Q: The target is a type II toxin-antitoxin system RelE/ParE family toxin from Xanthomonas.

Target sequence: MALNYEQDALNDLKEIIRYGAENGLPSPQAYVAQLMASITVIAANPLIGRVGRVAGTRELVIAKTPYIAVYQVSGPNNANQDVRRVLHGSQKWP

Starting minibinder: SKELEKLKKELEKKMVKAAEKVMKEEENEEEGFKEFVKLIDKIVKEFEDDLENSDELMDFFFNVLQKLQQELVKFFKEDADAENQ

A model of the two together, with the target as the first chain:
């Protein structure tokens, strides 16, 4: 089982940090650490997210947050999971 | 740069120690992740200026964090399975 983040997803996390800092969030890095902790459920249950808007992807609404992880599963028994984006649910995407 | 590599080593060492502490001291996944995030917050505050000024260090932080959180999930899942077997 391997959960990985693409660079676009890492860039999304950095933007969440910048947005949080600009809007007075006391610890935006800890907030993102918690987002990433919640995303690890994909490693235990790769099909937990709904079928995504983009073909071949799935979307996990990240519990207790307005964020969605867009991810793809591959390999035997869905053993590889790749987080493609981490987006606020209000963002226009794709 | 040699300074950036020194920062990476120090940051990783502290993050690994935080994960090890959680694995030794916490009873379940939920409490373990709560404590881990608290420890990570303290580490991030220590490295705040460096993380703010280096995208490469921030990427390294995320990669280490991802790896350690997957290890925590595996550790607590194996403990839960062993107790229920």
């Amino acid at each position: 089982m391997a959960l990985n983040y693409e660079q676009d997803a890492l860039n999304d996390l950095k933007e969440i940090i910048r947005y949080g800092a600009e809007n007075g969030l006391p610890s935006p890095q800890a907030y993102v650490a918690q987002l990433m902790a919640s995303i690890t459920v994909i490693a235990a249950n790769p099909l937990i997210g709904r079928v995504g808007r983009v073909a071949g992807t799935r979307e996990l609404v990240i519990a207790k947050t307005p964020y969605i992880a867009v991810y793809q599963v591959s390999g035997p028994n869905n053993a590889n999971q790749d987080v493609r984006r981490v987006l606020h649910g209000s963002q226009k995407w794709p | 740069s040699k300074e950036l590599e020194k920062l990476k080593k120090e940051l990783e060492k502290k993050m690994v120690k935080a994960a090890e502490k959680v694995m030794k001291e916490e009873e379940n996944e939920e409490e373990g992740f709560k404590e881990f995030v608290k420890l990570i917050d303290k580490i991030v505050k220590e490295f705040e200026d460096d993380l703010e000024n280096s995208d490469e260090l921030m990427d390294f932080f995320f990669n280490v964090l991802q790896k350690l959180q997957q290890e925590l999930v595996k550790f607590f899942k194996e403990d839960a399975d062993a107790e229920n077997q």

A: All structures and binding outcomes here are predictions, with nothing measured.

Q: What does Phe62Asp/Leu65Lys do in the binder's third helix?

A: It is expected to hurt badly. Phe62 lies against the target's Leu10, Leu13, Lys14, Ile17, Val32 and Met36, and Leu65 against its Ala33 and Met36. The variant cannot be placed reliably, probably because charges are costly to bury on this largely nonpolar surface.

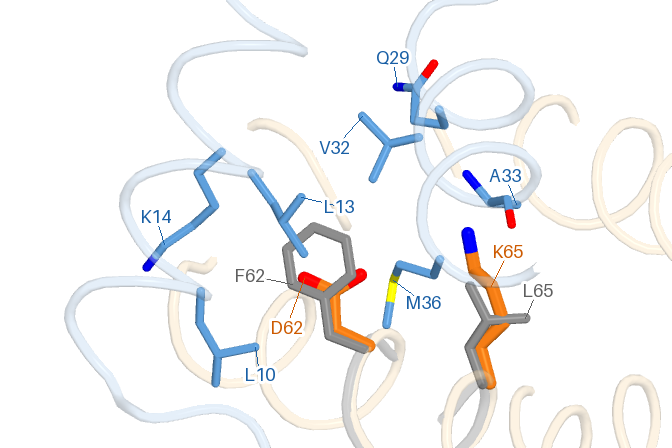
Phe62Asp/Leu65Lys overlaid on the earlier pose, with old side chains gray, new ones orange and target residues, including Leu10, Leu13 and Met36, blue. The close-ups each come from a single predicted structure, whose polar contacts are dashed; only those that persist from model to model count as bonds in the text.

Q: What about Leu65Arg/Gln66Phe in the same helix?

A: This too is expected to hurt greatly, leaving the binder's position uncertain. Arginine brings charge to Leu65's nonpolar site, while phenylalanine cannot reproduce Gln66's hydrogen bond to the backbone of target Leu3. Either could be responsible.

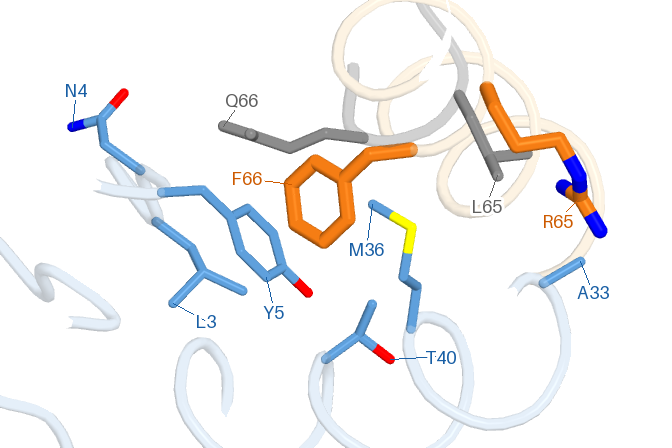
Leu65Arg/Gln66Phe near target Leu3, Tyr5, Ala33 and Met36.

Q: And Val73His, farther along?

A: Little change is expected. Valine touches target Thr40, whereas histidine reaches Ala44, and binder Val37 picks up target Gln34. The trade appears even, so the starting design remains the current lead.

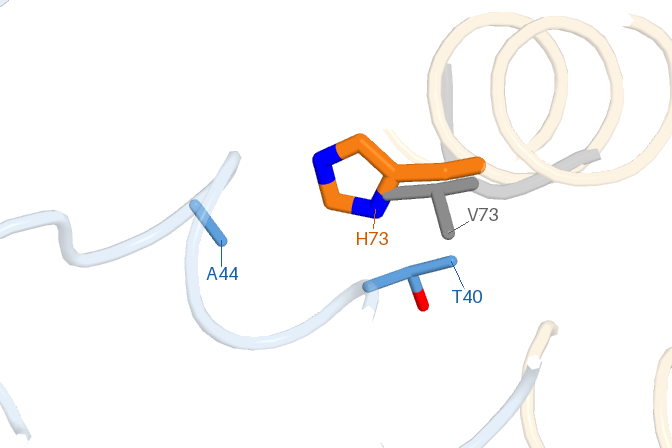
Val73His beside target Thr40 and Ala44.

Q: How does Leu65Ser/Gln70Tyr fare?

A: The pair is expected to hurt severely. The small, polar serine loses target Ala33 and only grazes Met36. Tyr70 rests on target Met1, giving up glutamine's packing and backbone hydrogen bond with Leu3. Both losses may matter.

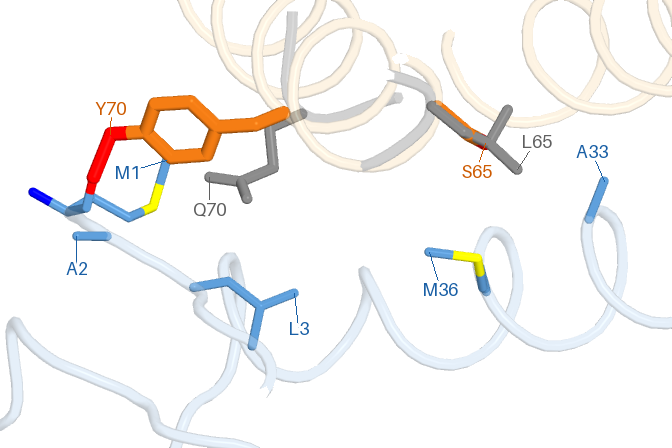
Leu65Ser/Gln70Tyr with target Met1, Leu3, Ala33 and Met36.

Q: What happens with Phe62Tyr/Leu65Tyr?

A: It is expected to hurt a great deal, and no dependable binding arrangement emerges. Tyrosine adds a hydroxyl at both binder positions and considerable bulk at 65, which the nonpolar surface around target Met36 may not accommodate.

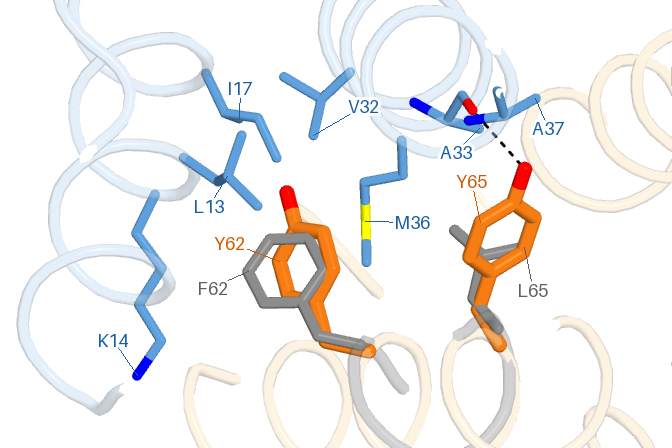
Phe62Tyr/Leu65Tyr near target Leu13, Ile17, Ala33 and Met36.

Q: And Gln69Met/Gln70Val?

A: Predicted binding holds steady. The glutamines' hydrogen bonds to the target backbone at Ala33, Ala37 and Leu3 disappear. However, Met69 lies along target Met36, Ala37 and Thr40, and Val70 still touches Leu3, so nonpolar packing may compensate.

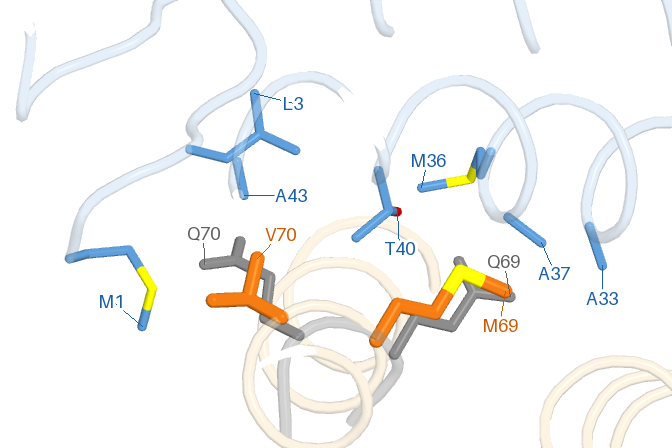
Gln69Met/Gln70Val with target Leu3, Met36, Ala37 and Thr40.

Q: What about Asp41Pro/Gln69Arg, spanning the second and third helices?

A: No real difference is expected, although the binder shifts. Pro41 loses aspartate's hydrogen bond to target Ser27, and Arg69 turns toward the target's strand, bonding to the Leu3 backbone and touching Tyr5. Binder Asp59 loses its salt bridge to target Lys14, perhaps offset by binder Phe33 meeting target Met36 and Thr40.

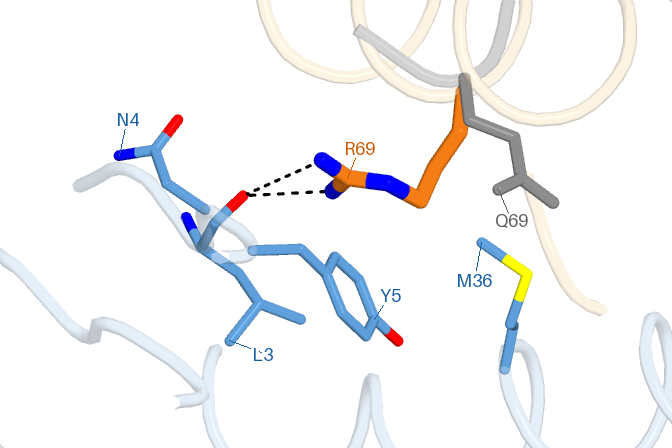
Gln69Arg near target Leu3, Asn4, Tyr5 and Met36, with the old binder overlaid on the new pose.

Q: How does Phe33Trp/Val37Ala do in the second helix?

A: It is expected to hurt. The larger ring moves from target Ala37 to Thr40, and alanine gives up valine's light contact with target Ala30, Ala33 and Gln34. Hydrogen bonds to target Ser27 and the Ala33 backbone also go. Neither edit can be blamed alone.

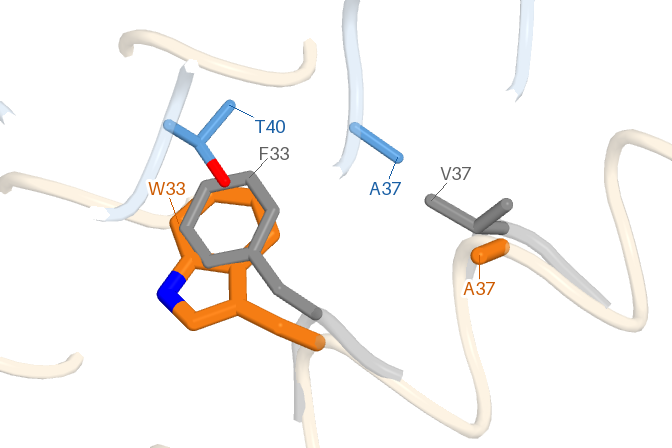
Phe33Trp/Val37Ala near target Ala37 and Thr40, with the old binder overlaid on the new pose.

Q: What does Phe62Leu do by itself?

A: It is expected to help greatly, and this design becomes the current lead. Of the ring's target contacts, leucine keeps only Lys14. Binder Val37, Met58 and Asp59 gain packing against target Gln34, Gln29 and Lys14, respectively, while Gln66 loses its bond to target Leu3. A smaller side chain may let the helices settle differently, but the contacts do not explain so large a gain.

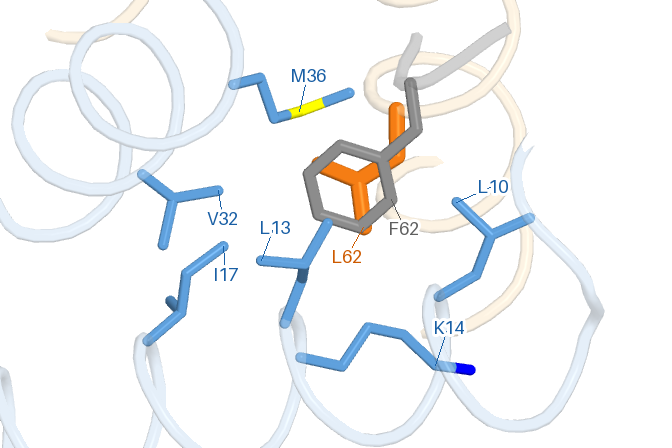
Phe62Leu among target Leu10, Leu13, Lys14, Ile17, Val32 and Met36.

Q: What if Asp55Glu/Lys77His is added, toward opposite ends of the third helix?

A: The expected effect is neutral, so neither edit is kept. Glu55 preserves aspartate's negative charge and its salt bridge to target Lys14. His77 touches target Ala44, where lysine had no consistent partner, to no evident benefit.

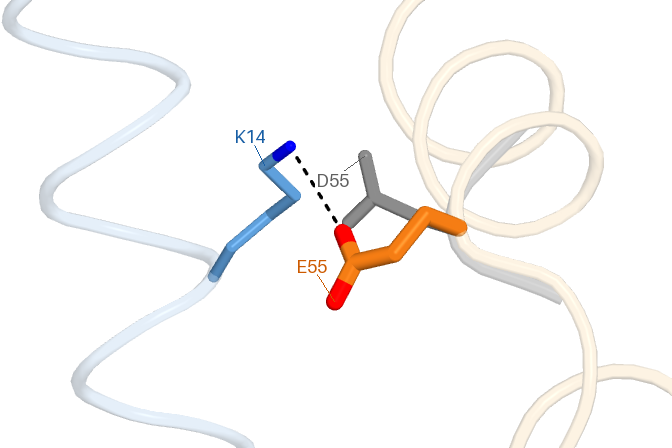
Asp55Glu beside target Lys14.

Q: And Val37Phe?

A: That is expected to hurt. The ring keeps valine's contacts with target Ala33 and Gln34 and adds Ala37. Elsewhere, binder Met58 loses target Gln29, Val73 loses target Thr40, and Gln66 switches its backbone partner from target Tyr5 to Leu3. The added bulk may disturb how the third helix sits.

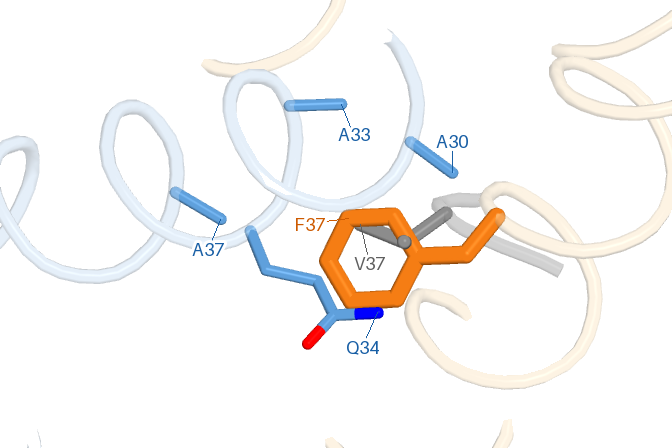
Val37Phe with target Ala30, Ala33, Gln34 and Ala37.

Q: How about Val37Ile/Gln66Lys?

A: This pair is also expected to hurt. Ile37 keeps target Ala33 but loses Gln34. Lys66 still leans on target Tyr5 but lacks glutamine's hydrogen bond to its backbone, a plausible cost, though this design does not separate the edits.

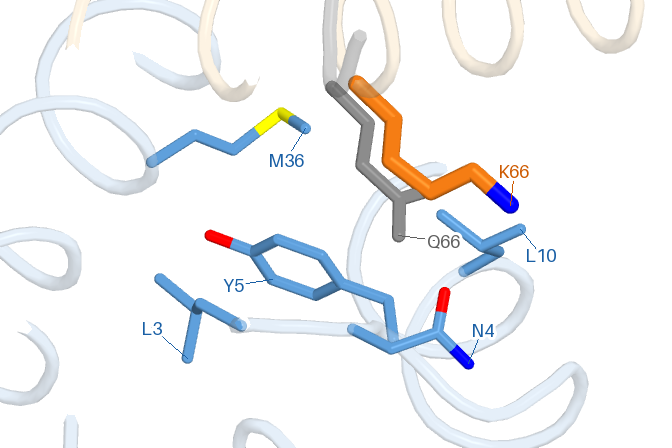
Gln66Lys near target Leu3, Asn4 and Tyr5.

Q: What comes of Val44Tyr/Gln66Asn?

A: Together they are expected to help, and both join Leu62 in the current lead. Tyr44, in the second helix, touches target Gln29 as valine did. The shorter Asn66 keeps the packing and backbone bond with target Tyr5 and adds a hydrogen bond to Asn4. Binder Asp41 and Lys45 gain hydrogen bonds to target Gln29 and Ser27, respectively, and Asp55 a salt bridge to target Arg18. These polar links may outweigh some packing lost elsewhere.

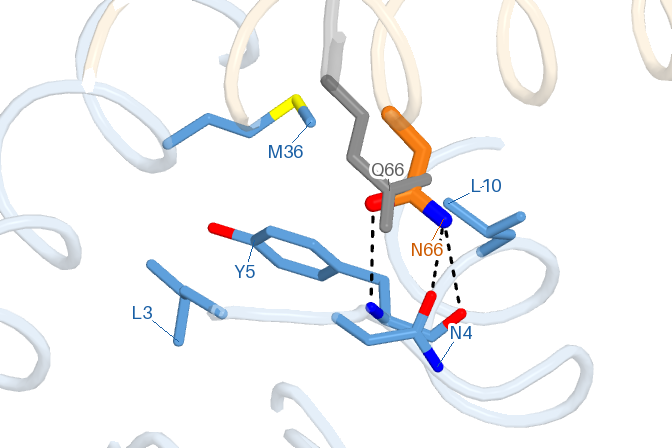
Gln66Asn near target Leu3, Asn4 and Tyr5.

Q: From there, what does Asn63Gln/Gln69Phe do in the third helix?

A: Predicted binding stays about level. Gln63 rests against target Leu10, which asparagine only brushed. In the current lead, Gln69 bonds to the target's Leu3 backbone and touches Tyr5; phenylalanine instead covers its Ala33, Met36, Ala37 and Thr40. The new links from binder Lys45 and Asp55 vanish, possibly cancelling any gain.

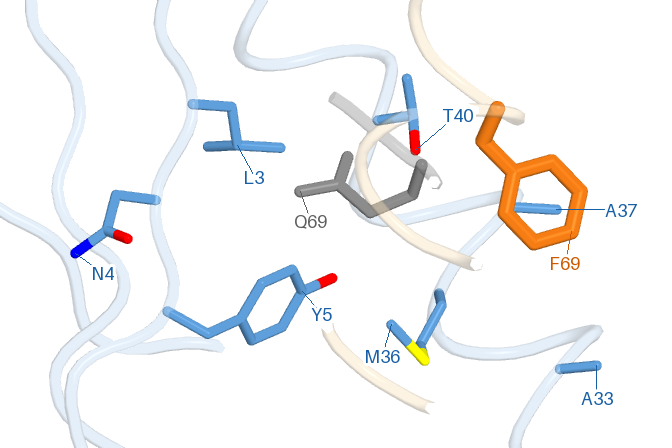
Gln69Phe with target Leu3, Tyr5, Met36 and Thr40.

Q: And Asn63Gln/Gln69Leu?

A: Again, no appreciable change is expected. Gln63 meets target Leu10, Leu69 leaves the strand for target Met36 and Ala37, and the salt bridge to target Arg18 goes. Position 69 seems able to use either surface.

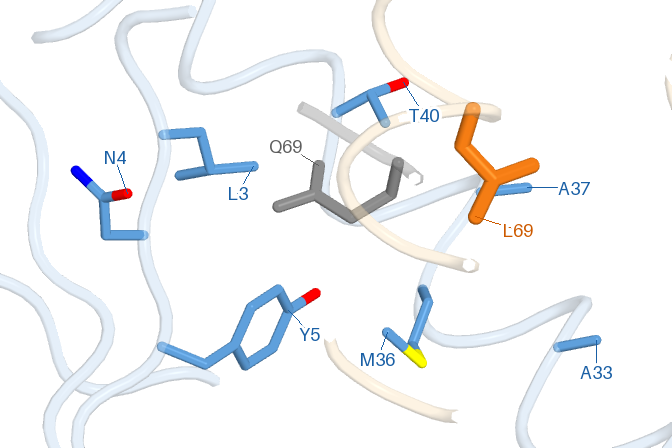
Gln69Leu with target Leu3, Tyr5, Met36 and Ala37.

Q: What about Val37Ile alone?

A: It is expected to make little difference. Isoleucine retains target Ala30 and Ala33 and adds Gln34. This tolerance points toward Gln66Lys as the trouble in the earlier pair, although the surrounding sequence now differs.

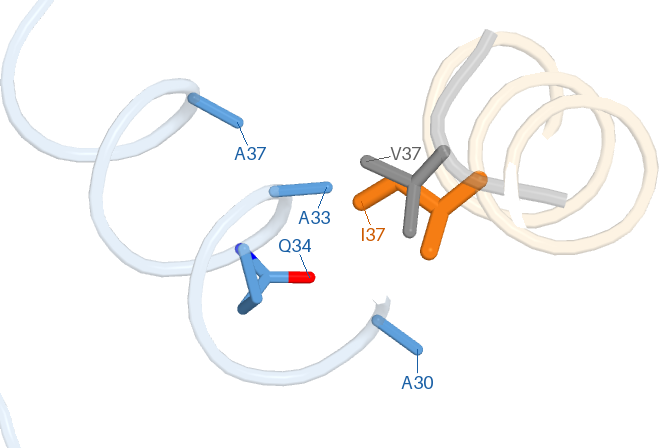
Val37Ile beside target Ala30, Ala33, Gln34 and Ala37.

Q: What does the reversal Leu62Phe do?

A: Predicted binding is essentially unchanged, so leucine stays. The ring regains its broad target patch, including Leu10, Ile17 and Met36, while binder Lys45 and Asp55 lose their links to target Ser27 and Arg18. Leucine's earlier advantage apparently depends on the rest of the binder.

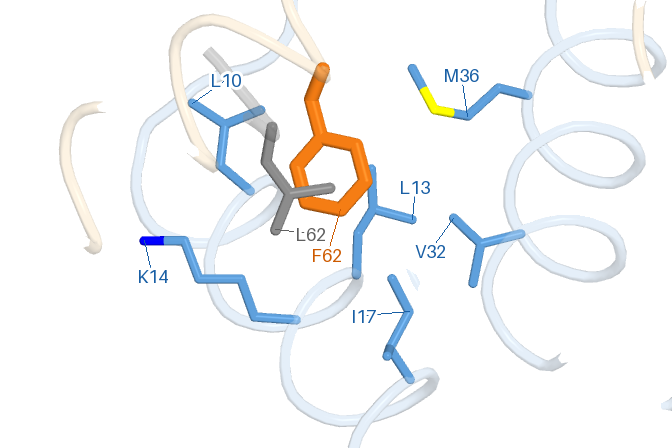
Leu62Phe among target Leu10, Leu13, Lys14, Ile17, Val32 and Met36.

Q: And Leu51Met in the second helix?

A: It is expected neither to help nor to hurt. Leu51's backbone forms a hydrogen bond with target Arg18, whereas methionine only skims that residue, suggesting the bond contributes little.

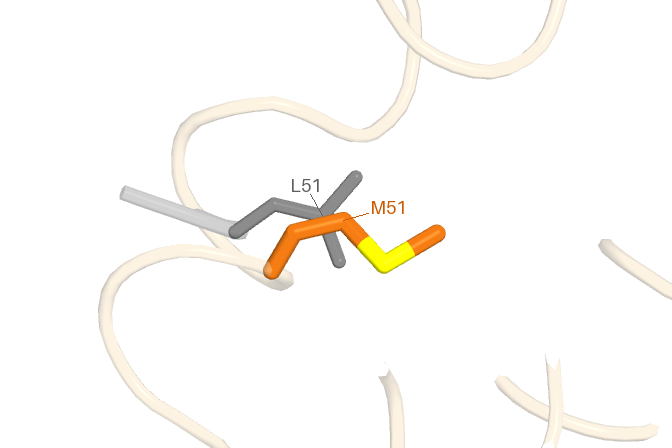
Leu51Met, with no target residue near enough to be drawn.

Q: Which design comes out best overall?

A: The one carrying Val44Tyr/Phe62Leu/Gln66Asn. Together these edits are expected to help greatly relative to the start, and the interface is modelled with confidence.

Final sequence: SKELEKLKKELEKKMVKAAEKVMKEEENEEEGFKEFVKLIDKIYKEFEDDLENSDELMDFFLNVLNKLQQELVKFFKEDADAENQ

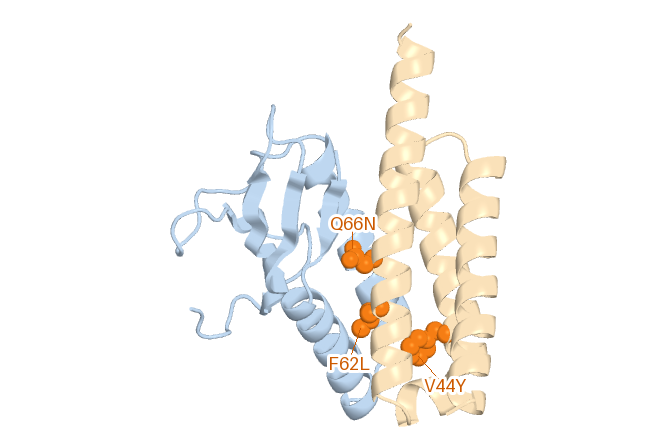
The final complex, with the target pale blue, the binder pale orange and the Val44Tyr/Phe62Leu/Gln66Asn side chains as orange spheres.

Q: What does this target want from a binder?

A: The predictions favor a nonpolar center, with binder Met58, Leu62 and Leu65 facing the target's helices around Lys14, Ile17 and Met36. Leucine at 62 matches or beats phenylalanine, depending on context. Binder Phe33, Val37 and Val73 extend the packing across target Ala30, Ala33, Ala37 and Thr40, with valine or isoleucine suiting position 37.

Around that center, they favor polar partners: acidic side chains at 55 and 59 for the target's Lys14 and Arg18 patch, and Asn66 for its strand at Asn4 and Tyr5, sharing credit with Tyr44 against target Gln29. Binder Gln69 and Gln70 also bond to that strand, but tolerate some nonpolar replacements.

They argue against phenylalanine at 37, the Phe33Trp/Val37Ala pair and probably lysine at 66. Above all, they disfavor charged or polar groups in the center: every design replacing Leu65 this way is expected to hurt badly, though each also carries a second edit.